Engineer: A glutamate on one helix of the target sits ringed by polar heavy-chain side chains in our starting antibody Fv. The target is 4-oxalocrotonate tautomerase from Orbaceae: MPILTLTTSIAITESKQEKIAKSLTTLTSQCLHKNKDVTMVNIVPDHGLWFGANGLVTDAVYQLSIFITAGTNTEKDIVSWLDETWQYLRKELDIADDSVCYTSVLNNDGTNWGFNGINQSTRNKT

The starting design is: VH: QVQLVQSGPEVKKPGTSMKISCKASGFDISFSRMQWVRQARGQRLEWIGWISAFSGNTNYAQKFQERVTITRDMSTSTAYMELSSLRSEDTAVYYCAAELLGDEYSDYWGQGTLVTVSS VL: DIQMTQSPSSLSASVGDRVTITCRASQSVYSDLNWYQQKPGRAPKLLIYAASSLQSGVPSRFSGSGSGTDFTLTISSLQPEDFATYYCQQDYGRPYTFGQGTKLEIK

Co-folded model of the target and the binder:
Amino acid sequence: MPILTLTTSIAITESKQEKIAKSLTTLTSQCLHKNKDVTMVNIVPDHGLWFGANGLVTDAVYQLSIFITAGTNTEKDIVSWLDETWQYLRKELDIADDSVCYTSVLNNDGTNWGFNGINQSTRNKT
Amino acid sequence: QVQLVQSGPEVKKPGTSMKISCKASGFDISFSRMQWVRQARGQRLEWIGWISAFSGNTNYAQKFQERVTITRDMSTSTAYMELSSLRSEDTAVYYCAAELLGDEYSDYWGQGTLVTVSS
Amino acid sequence: DIQMTQSPSSLSASVGDRVTITCRASQSVYSDLNWYQQKPGRAPKLLIYAASSLQSGVPSRFSGSGSGTDFTLTISSLQPEDFATYYCQQDYGRPYTFGQGTKLEIK
């Protein structure tokens, strides 16, 4: 039941945001074996991003994060997801090859997060 | 407008290789996964593998892993599937199919390529 | 590999009948289940994706239901053009696997 957040420096139309959300959901299912039906994608377009301590980034860049339950994916899965989402997003958002786009995988203990009032550890036992 | 056109039928001897092309038109292949599926006469469809056109990464069914190579050429919008060490049981119709990321009805199929493996 | 088992293997029905085809996965595939129609000599055609979502251009008499391991394709009022073989396919786990097919013959 992963939660993705994509924050980017560029404006994105609603139509393109929908494409990106569906694409990231598919890649997360294929690389991390997550259920598409309960994958959430949050997109924050046209957002100020600073890099190098002194500069607002004016070129297209993004930051991507995903919350997943710890112990549910191998390093091989995560490496695949990191590469596939980078290759997809750099083409979709026209990111220059020398840009720095951070991506993080947040492995959270299944007791510490969940949805609708029930943690992931309890849902995994049923 | 979306079209996948495969190369023509092939007749091959056991122990040889075959390579099928699948040329895409009417869409941007760079956001697709190009899949290969085969069907022997009277049998169910069998998934062979795919290539992510945007990354070049491949995934193969274990059954084919040692004999199959899937590639793509972005400049010609063409995917290829090569199967080596052919056997008579490899006789089938081979299909390519495209999944366009972000398209909720992006299941496009080529016309199929009959490959016959006989002595 | 996730095995997909369809029932029945073949079926005869009349125009106007309600037809139901079932598919069982050997393990949960959640809603990652597709239904295809294939006519002789043709590539498969996607009817239903994500267990229950109707593909664009597919008549509304086709519907899908189920989740987990048990899935159903329903044709609410059979038409002559529905003579075909139907396949379920899971795309949850690799290799993606298909059912053995259900051949639908019109009486």
């Amino acid at each position: 039941m992963p939660i993705l957040t994509l924050t980017t420096s560029i404006a994105i139309t609603e139509s393109k945001q929908e494409k990106i959300a569906k694409s990231l959901t598919t890649l997360t299912s294929q690389c991390l074996h997550k259920n598409k039906d309960v994958t959430m994608v949050n997109i924050v377009p046209d957002h100020g991003l600073w890099f190098g301590a002194n500069g607002l980034v004016t070129d297209a860049v993004y930051q991507l994060s995903i919350f997943i339950t710890a112990g549910t994916n191998t390093e091989k899965d995560i490496v695949s997801w990191l590469d596939e989402t980078w290759q997809y997003l750099r083409k979709e958002l026209d990111i220059a090859d020398d840009s720095v786009c951070y991506t993080s995988v947040l492995n959270n203990d299944g007791t510490n997060w969940g949805f609708n009032g029930i943690n992931q550890s309890t849902r995994n036992k049923t | 407008q979306v079209q996948l056109v495969q190369s023509g039928p092939e007749v091959k001897k056991p122990g040889t290789s075959m390579k099928i092309s699948c040329k895409a038109s009417g869409f941007d292949i760079s956001f697709s996964r190009m899949q290969w599926v085969r069907q022997a006469r009277g049998q169910r469809l069998e998934w062979i593998g795919w290539i992510s056109a945007f990354s070049g990464n491949t995934n193969y069914a274990q059954k084919f892993q040692e004999r199959v190579t899937i590639t793509r050429d972005m400049s010609t919008s063409t995917a290829y599937m090569e199967l080596s060490s052919l056997r008579s049981e490899d006789t089938a119709v081979y299909y390519c199919a495209a999944e366009l990321l972000g398209d909720e009805y992006s299941d496009y199929w080529g016309q199929g390529t009959l490959v016959t493996v006989s002595s | 590999d996730i095995q997909m088992t369809q029932s029945p293997s073949s079926l005869s029905a009349s125009v106007g009948d309600r037809v139901t085809i079932t598919c069982r996965a050997s393990q949960s595939v959640y809603s990652d289940l597709n239904w295809y129609q294939q006519k002789p000599g043709r590539a498969p055609k996607l009817l239903i994706y994500a267990a229950s979502s109707l593909q664009s251009g597919v008549p509304s008499r086709f519907s899908g239901s189920g989740s987990g391991t048990d899935f159903t394709l329903t044709i609410s009022s059979l038409q002559p053009e529905d003579f075909a073989t139907y396949y379920c396919q899971q795309d949850y786990g690799r290799p993606y696997t298909f059912g053995q097919g259900t051949k639908l013959e019109i009486k």

Analyst: That is target Glu84, with numbering sequential along each chain. Every structure and binding change here is a computed prediction, not an observation. Binder residues are marked heavy or light, and each step is compared with the template, the best design so far.

Engineer: Does light Asp32Glu raise binding?

Analyst: It doesn't; predicted binding is about flat. The longer acid keeps the salt bridge to target Lys36 and adds some packing against it, to no evident benefit. Asp32 stays.

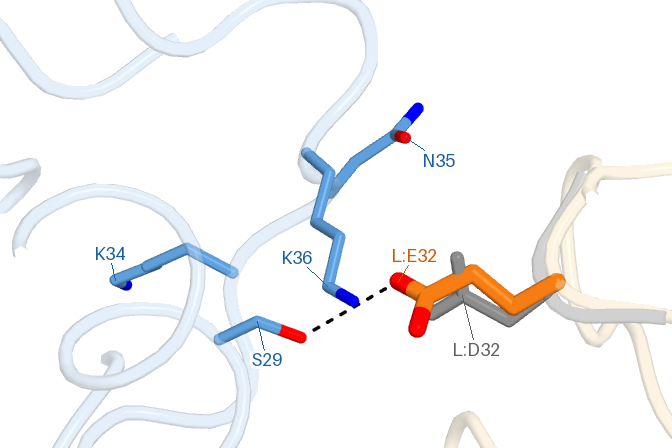
Light Asp32Glu near target Lys36, with the old side chain gray, the new one orange and the target blue. The close-ups each come from a single predicted structure, whose polar contacts are dashed; only those that persist from model to model count as bonds in the text.

Engineer: Does light Tyr92Phe tighten or loosen the modelled complex?

Analyst: It tightens it, and joins the template. In CDR-L3, tyrosine only grazes target His33, whereas phenylalanine packs against it. Shedding the hydroxyl may let the ring settle closer.

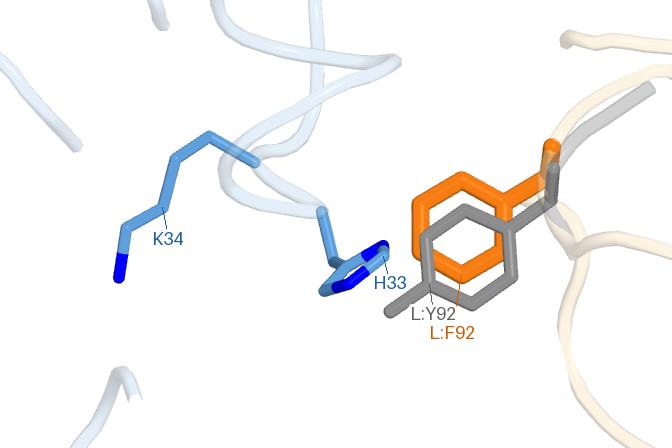
Light Tyr92Phe beside target His33 and Lys34.

Engineer: Would heavy Phe31Asp with heavy Arg33Tyr disrupt binding?

Analyst: Yes, severely in the prediction, so the template stands. In CDR-H1, Asp31 trades packing on target Tyr88, Lys91 and Glu92 for a salt bridge to Lys91. Tyr33 replaces arginine's Glu84 salt bridge and Gln30 hydrogen bond with a Glu84 hydrogen bond and packing on target Thr26, Leu27 and Gln30. This step cannot apportion the blame.

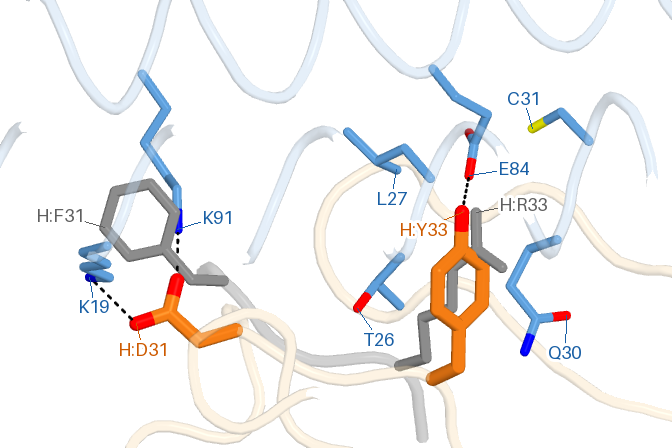
Heavy Phe31Asp and Arg33Tyr with target Leu27, Gln30, Glu84 and Lys91.

Engineer: Would heavy Arg33Tyr with light Tyr96Phe be preferred over the template?

Analyst: Yes, it is predicted to bind better, and both carry forward. Tyr33 again gives up arginine's contacts, hydrogen-bonding to target Glu84 and packing on Leu27. Light Phe96 packs on target Gln30, which tyrosine hardly reached, and the backbone of light Asp91 gains a hydrogen bond there. Neither change earns sole credit, but Asp31 now looks the likelier culprit in the previous step.

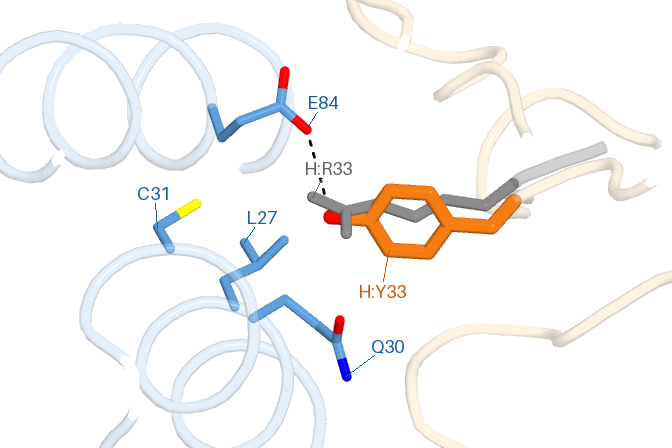
Heavy Arg33Tyr among target Leu27, Gln30 and Glu84.

Engineer: Does heavy Glu104Gly improve binding?

Analyst: No, it lowers predicted binding. This CDR-H3 residue loses its salt bridge to target Lys22, and light-chain contacts with Gln30 slip. New bonds to target Lys36 don't compensate, perhaps because glycine makes the loop floppier.

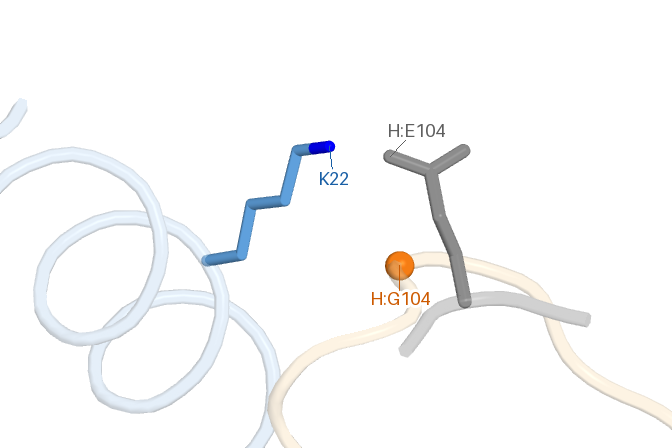
Heavy Glu104Gly beside target Lys22.

Engineer: What do heavy Phe31Lys and heavy Asn57His together do to the modelled complex?

Analyst: They loosen it greatly, leaving no reliable pose from which to read new contacts. They put at risk Phe31's packing and Asn57's hydrogen bonds to target Asp83 and Glu84; either change could be responsible.

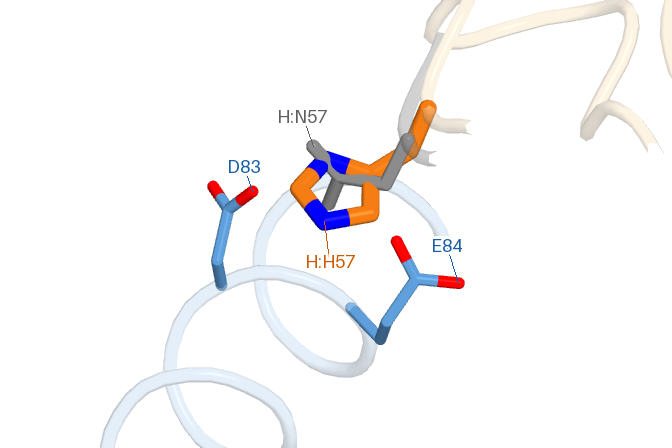
Heavy Asn57His, laid onto the earlier design's pose, near target Asp83 and Glu84.

Engineer: Would heavy Ser55Thr disturb binding?

Analyst: Yes, the predicted loss is large, and the binder's placement becomes uncertain. This CDR-H2 serine hydrogen-bonds to target Glu84 and lies against Gln87. Threonine keeps the hydroxyl, so I infer that its extra methyl crowds the site or strains the loop.

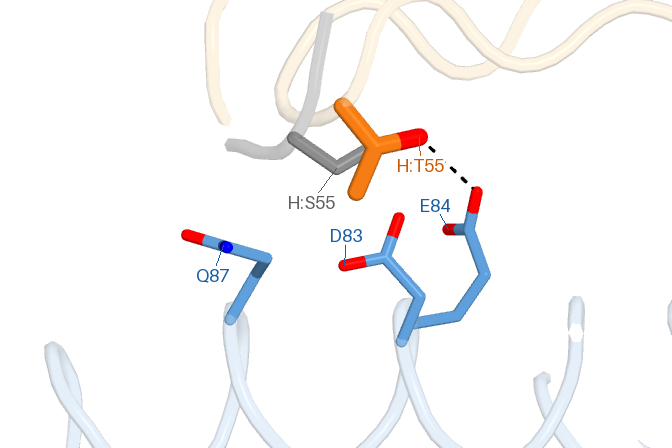
Heavy Ser55Thr near target Asp83, Glu84 and Gln87.

Engineer: Would heavy Asn57Phe be preferred?

Analyst: No, the template is predicted to bind far better, and the variant has no trustworthy pose. A phenyl ring cannot replace the amide's hydrogen bonds to target Asp83 and Glu84, and its bulk may also interfere.

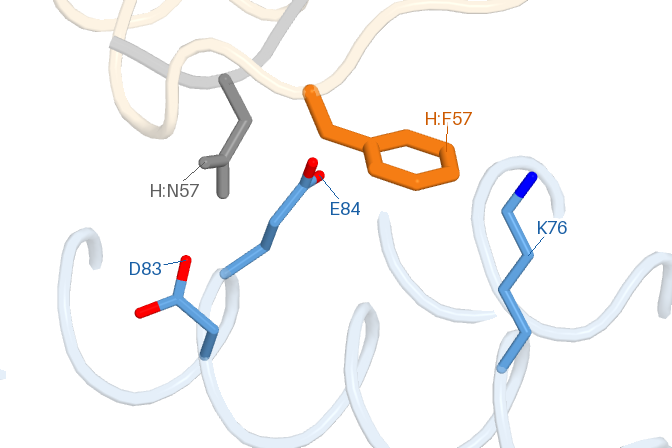
Heavy Asn57Phe near target Asp83 and Glu84.

Engineer: Does light Arg94Asn raise binding?

Analyst: It doesn't; predicted binding falls sharply. From CDR-L3, arginine hydrogen-bonds to both the backbone and side chain of target Gln30. Asparagine, probably too short, makes no lasting contact, and heavy Trp50 and light Asp91 also let go of Gln30.

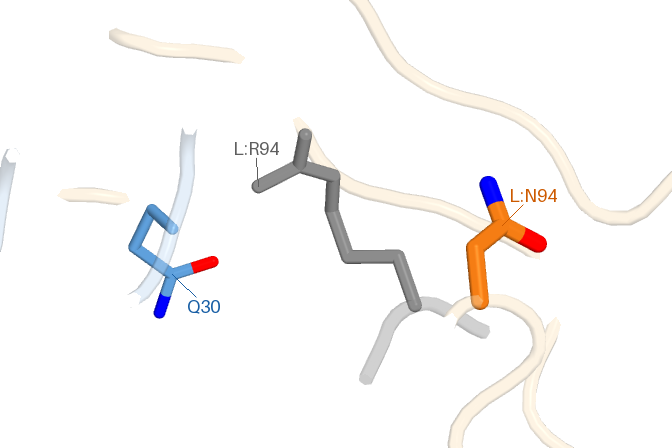
Light Arg94Asn beside target Gln30.

Engineer: Does heavy Tyr33Leu tighten or loosen the modelled complex?

Analyst: It loosens it greatly. Leucine merely brushes target Thr26 and Gln30, giving up both the Leu27 packing and the Glu84 hydrogen bond. The position seems to need reach and a polar tip.

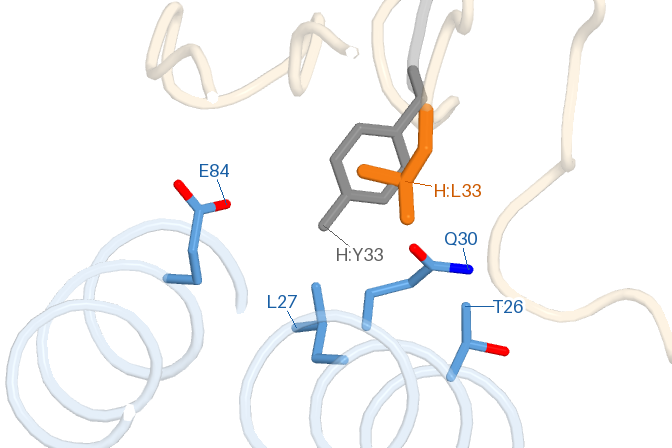
Heavy Tyr33Leu among target Thr26, Leu27, Gln30 and Glu84.

Engineer: Would light Phe96Ser disrupt binding?

Analyst: Yes, predicted binding weakens. The ring's packing on target Gln30 disappears, along with light Asp91's hydrogen bond. Serine presumably leaves a gap.

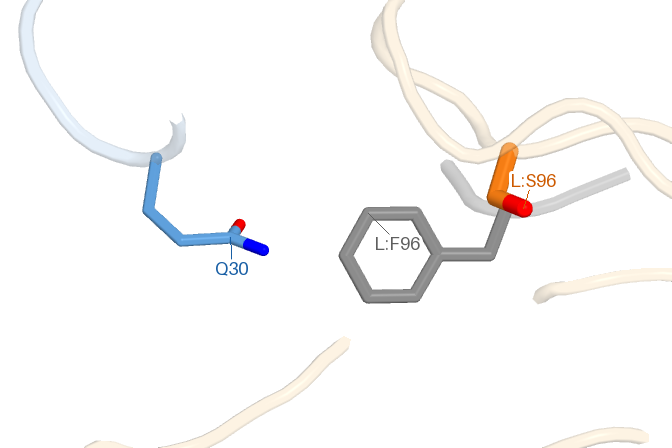
Light Phe96Ser beside target Gln30.

Engineer: Would heavy Ser52Asn beat the template?

Analyst: No, it is predicted to bind far worse. Asparagine keeps serine's hydrogen bond to target Glu84 and adds packing, while heavy Phe54 loses its contact there. Crowding is plausible, but the contacts don't explain so large a drop.

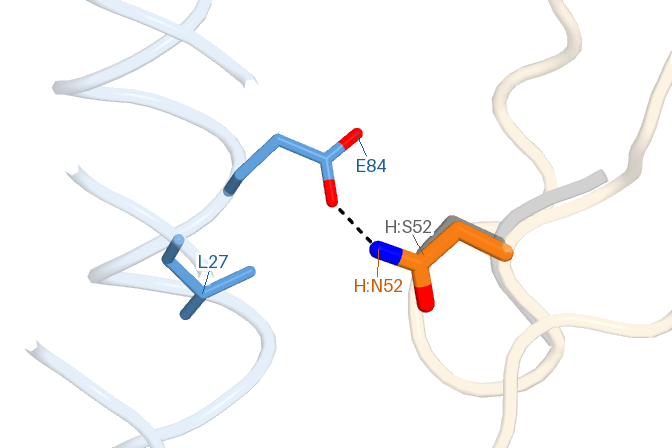
Heavy Ser52Asn near target Leu27 and Glu84.

Engineer: Does heavy Phe31Met with light Arg94Tyr raise binding?

Analyst: No, it greatly lowers predicted binding. Met31 still covers target Tyr88 and Lys91 but misses Glu92. Tyr94 keeps the bond to target Gln30's backbone and packs on His33, but loses the side-chain bond. Light Asp91 and Phe96 also leave Gln30. The two changes' effects can't be separated.

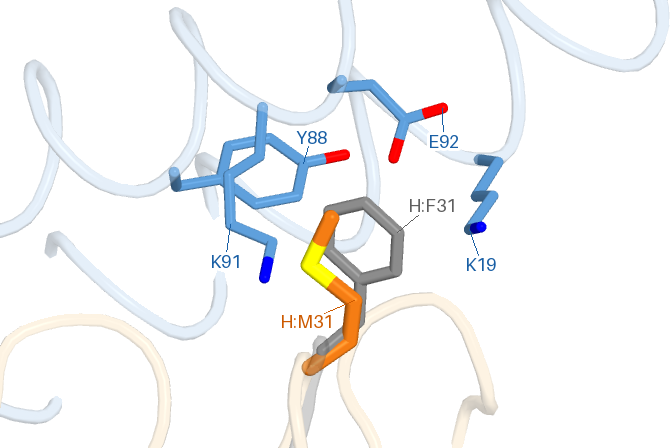
Heavy Phe31Met near target Tyr88, Lys91 and Glu92.

Engineer: How does the modelled complex respond to heavy Glu99Asn with light Asp32Trp?

Analyst: It loosens greatly. Heavy position 99 goes from skimming target Thr26 to no stable contact. Trp32, in CDR-L1, packs on target Ser29, Asn35 and Lys36 and hydrogen-bonds to Asn35, where aspartate made only faint contact in this template. Yet light Asp91, Phe92 and Phe96 lose their contacts. The bulky indole may displace them, though neither change is isolated.

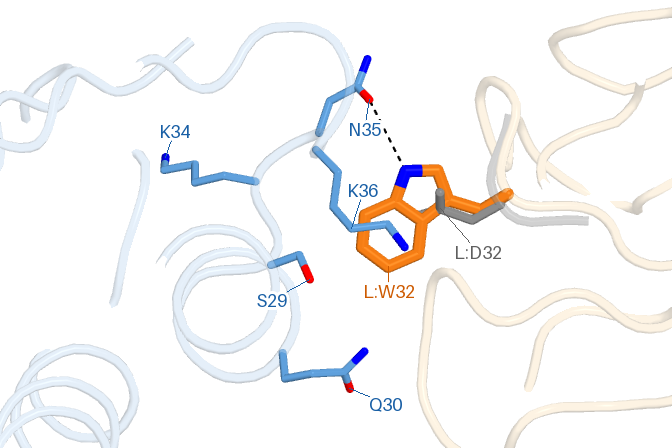
Light Asp32Trp near target Ser29, Asn35 and Lys36.

Engineer: Would light Arg94Phe disturb binding?

Analyst: Yes, predicted binding drops, though less than with asparagine. The ring cannot make arginine's hydrogen bonds and scarcely meets target Gln30, which light Asp91 and Phe96 also release. Size alone seems insufficient here.

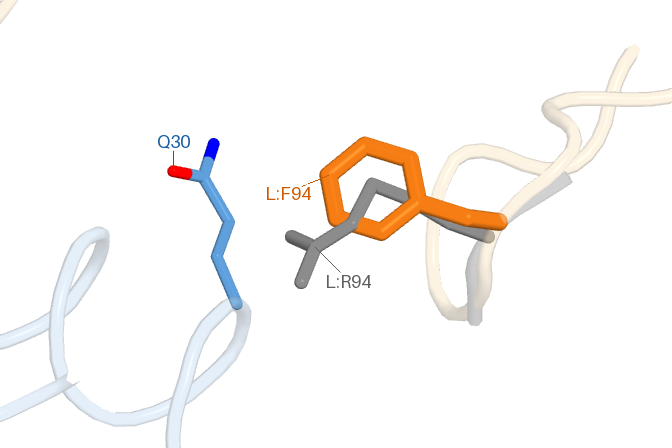
Light Arg94Phe beside target Gln30.

Engineer: Would heavy Leu101Ser be preferred?

Analyst: No, the template is predicted to bind far better, and the variant finds no convincing pose. This CDR-H3 leucine nestles against target Thr26, Leu27 and Tyr88, a largely nonpolar patch that a small polar serine probably cannot fill.

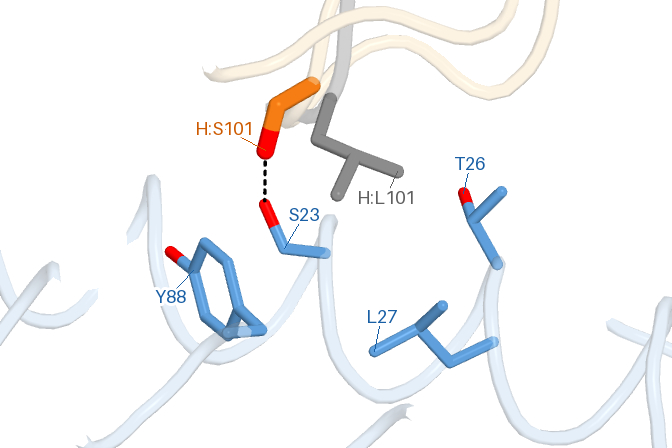
Heavy Leu101Ser among target Ser23, Thr26, Leu27 and Tyr88.

Engineer: Does heavy Glu99Met raise binding?

Analyst: It does in the prediction, and it is kept. Methionine packs on target Thr26, which glutamate only skimmed, and heavy Glu104 now packs there too. A flexible, uncharged chain likely suits threonine's methyl group and is cheaper to bury than a carboxylate.

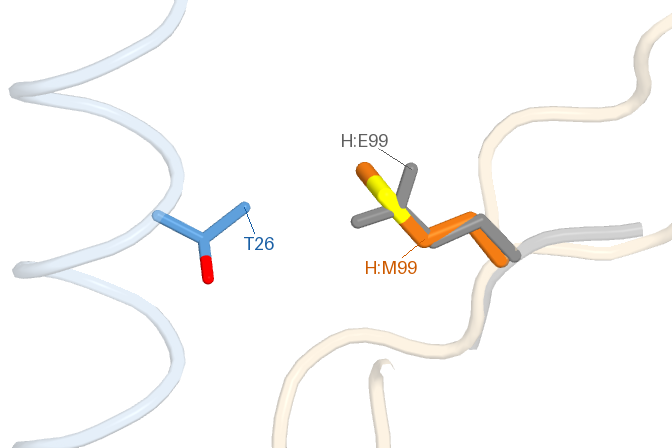
Heavy Glu99Met beside target Thr26.

Engineer: Which design is best overall?

Analyst: The one with heavy Arg33Tyr and Glu99Met and light Tyr92Phe and Tyr96Phe, predicted to bind far better than the start, with a confidently modelled interface: VH: QVQLVQSGPEVKKPGTSMKISCKASGFDISFSYMQWVRQARGQRLEWIGWISAFSGNTNYAQKFQERVTITRDMSTSTAYMELSSLRSEDTAVYYCAAMLLGDEYSDYWGQGTLVTVSS VL: DIQMTQSPSSLSASVGDRVTITCRASQSVYSDLNWYQQKPGRAPKLLIYAASSLQSGVPSRFSGSGSGTDFTLTISSLQPEDFATYYCQQDFGRPFTFGQGTKLEIK

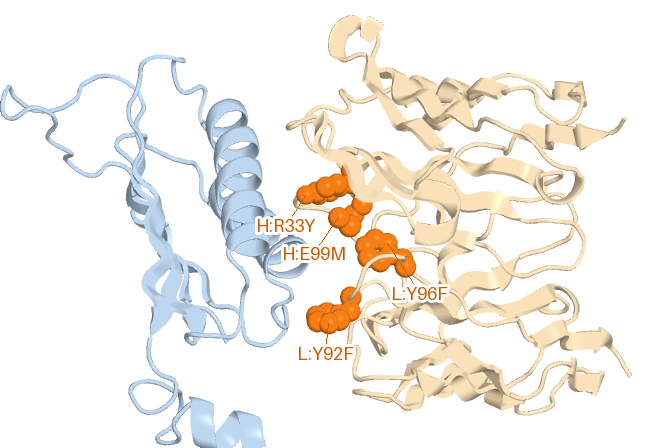
The final complex, with the target pale blue, the binder pale orange and side chains that differ from the start as orange spheres.

Engineer: So what does this target want from a binder?

Analyst: Around target Glu84, the predictions favor compact hydrogen-bond donors, namely heavy Ser52, Ser55 and Asn57, with heavy Tyr33 bridging to Leu27. The neighbouring helical surface takes nonpolar side chains: heavy Leu101 on Leu27 and Tyr88, and heavy Met99 on Thr26. Heavy Phe31 and Phe54 cover Tyr88 and Lys91, although Phe31 is never changed alone and Phe54 never at all.

At target Gln30, they favor the long donor light Arg94 alongside the ring of light Phe96, with light Phe92 against His33. Heavy Glu104 is preferred to glycine, and either acid serves at light position 32.

They argue against enlarging the small residues around Glu84, shrinking the packing residues to serine, or accepting new contacts at the expense of those around Gln30.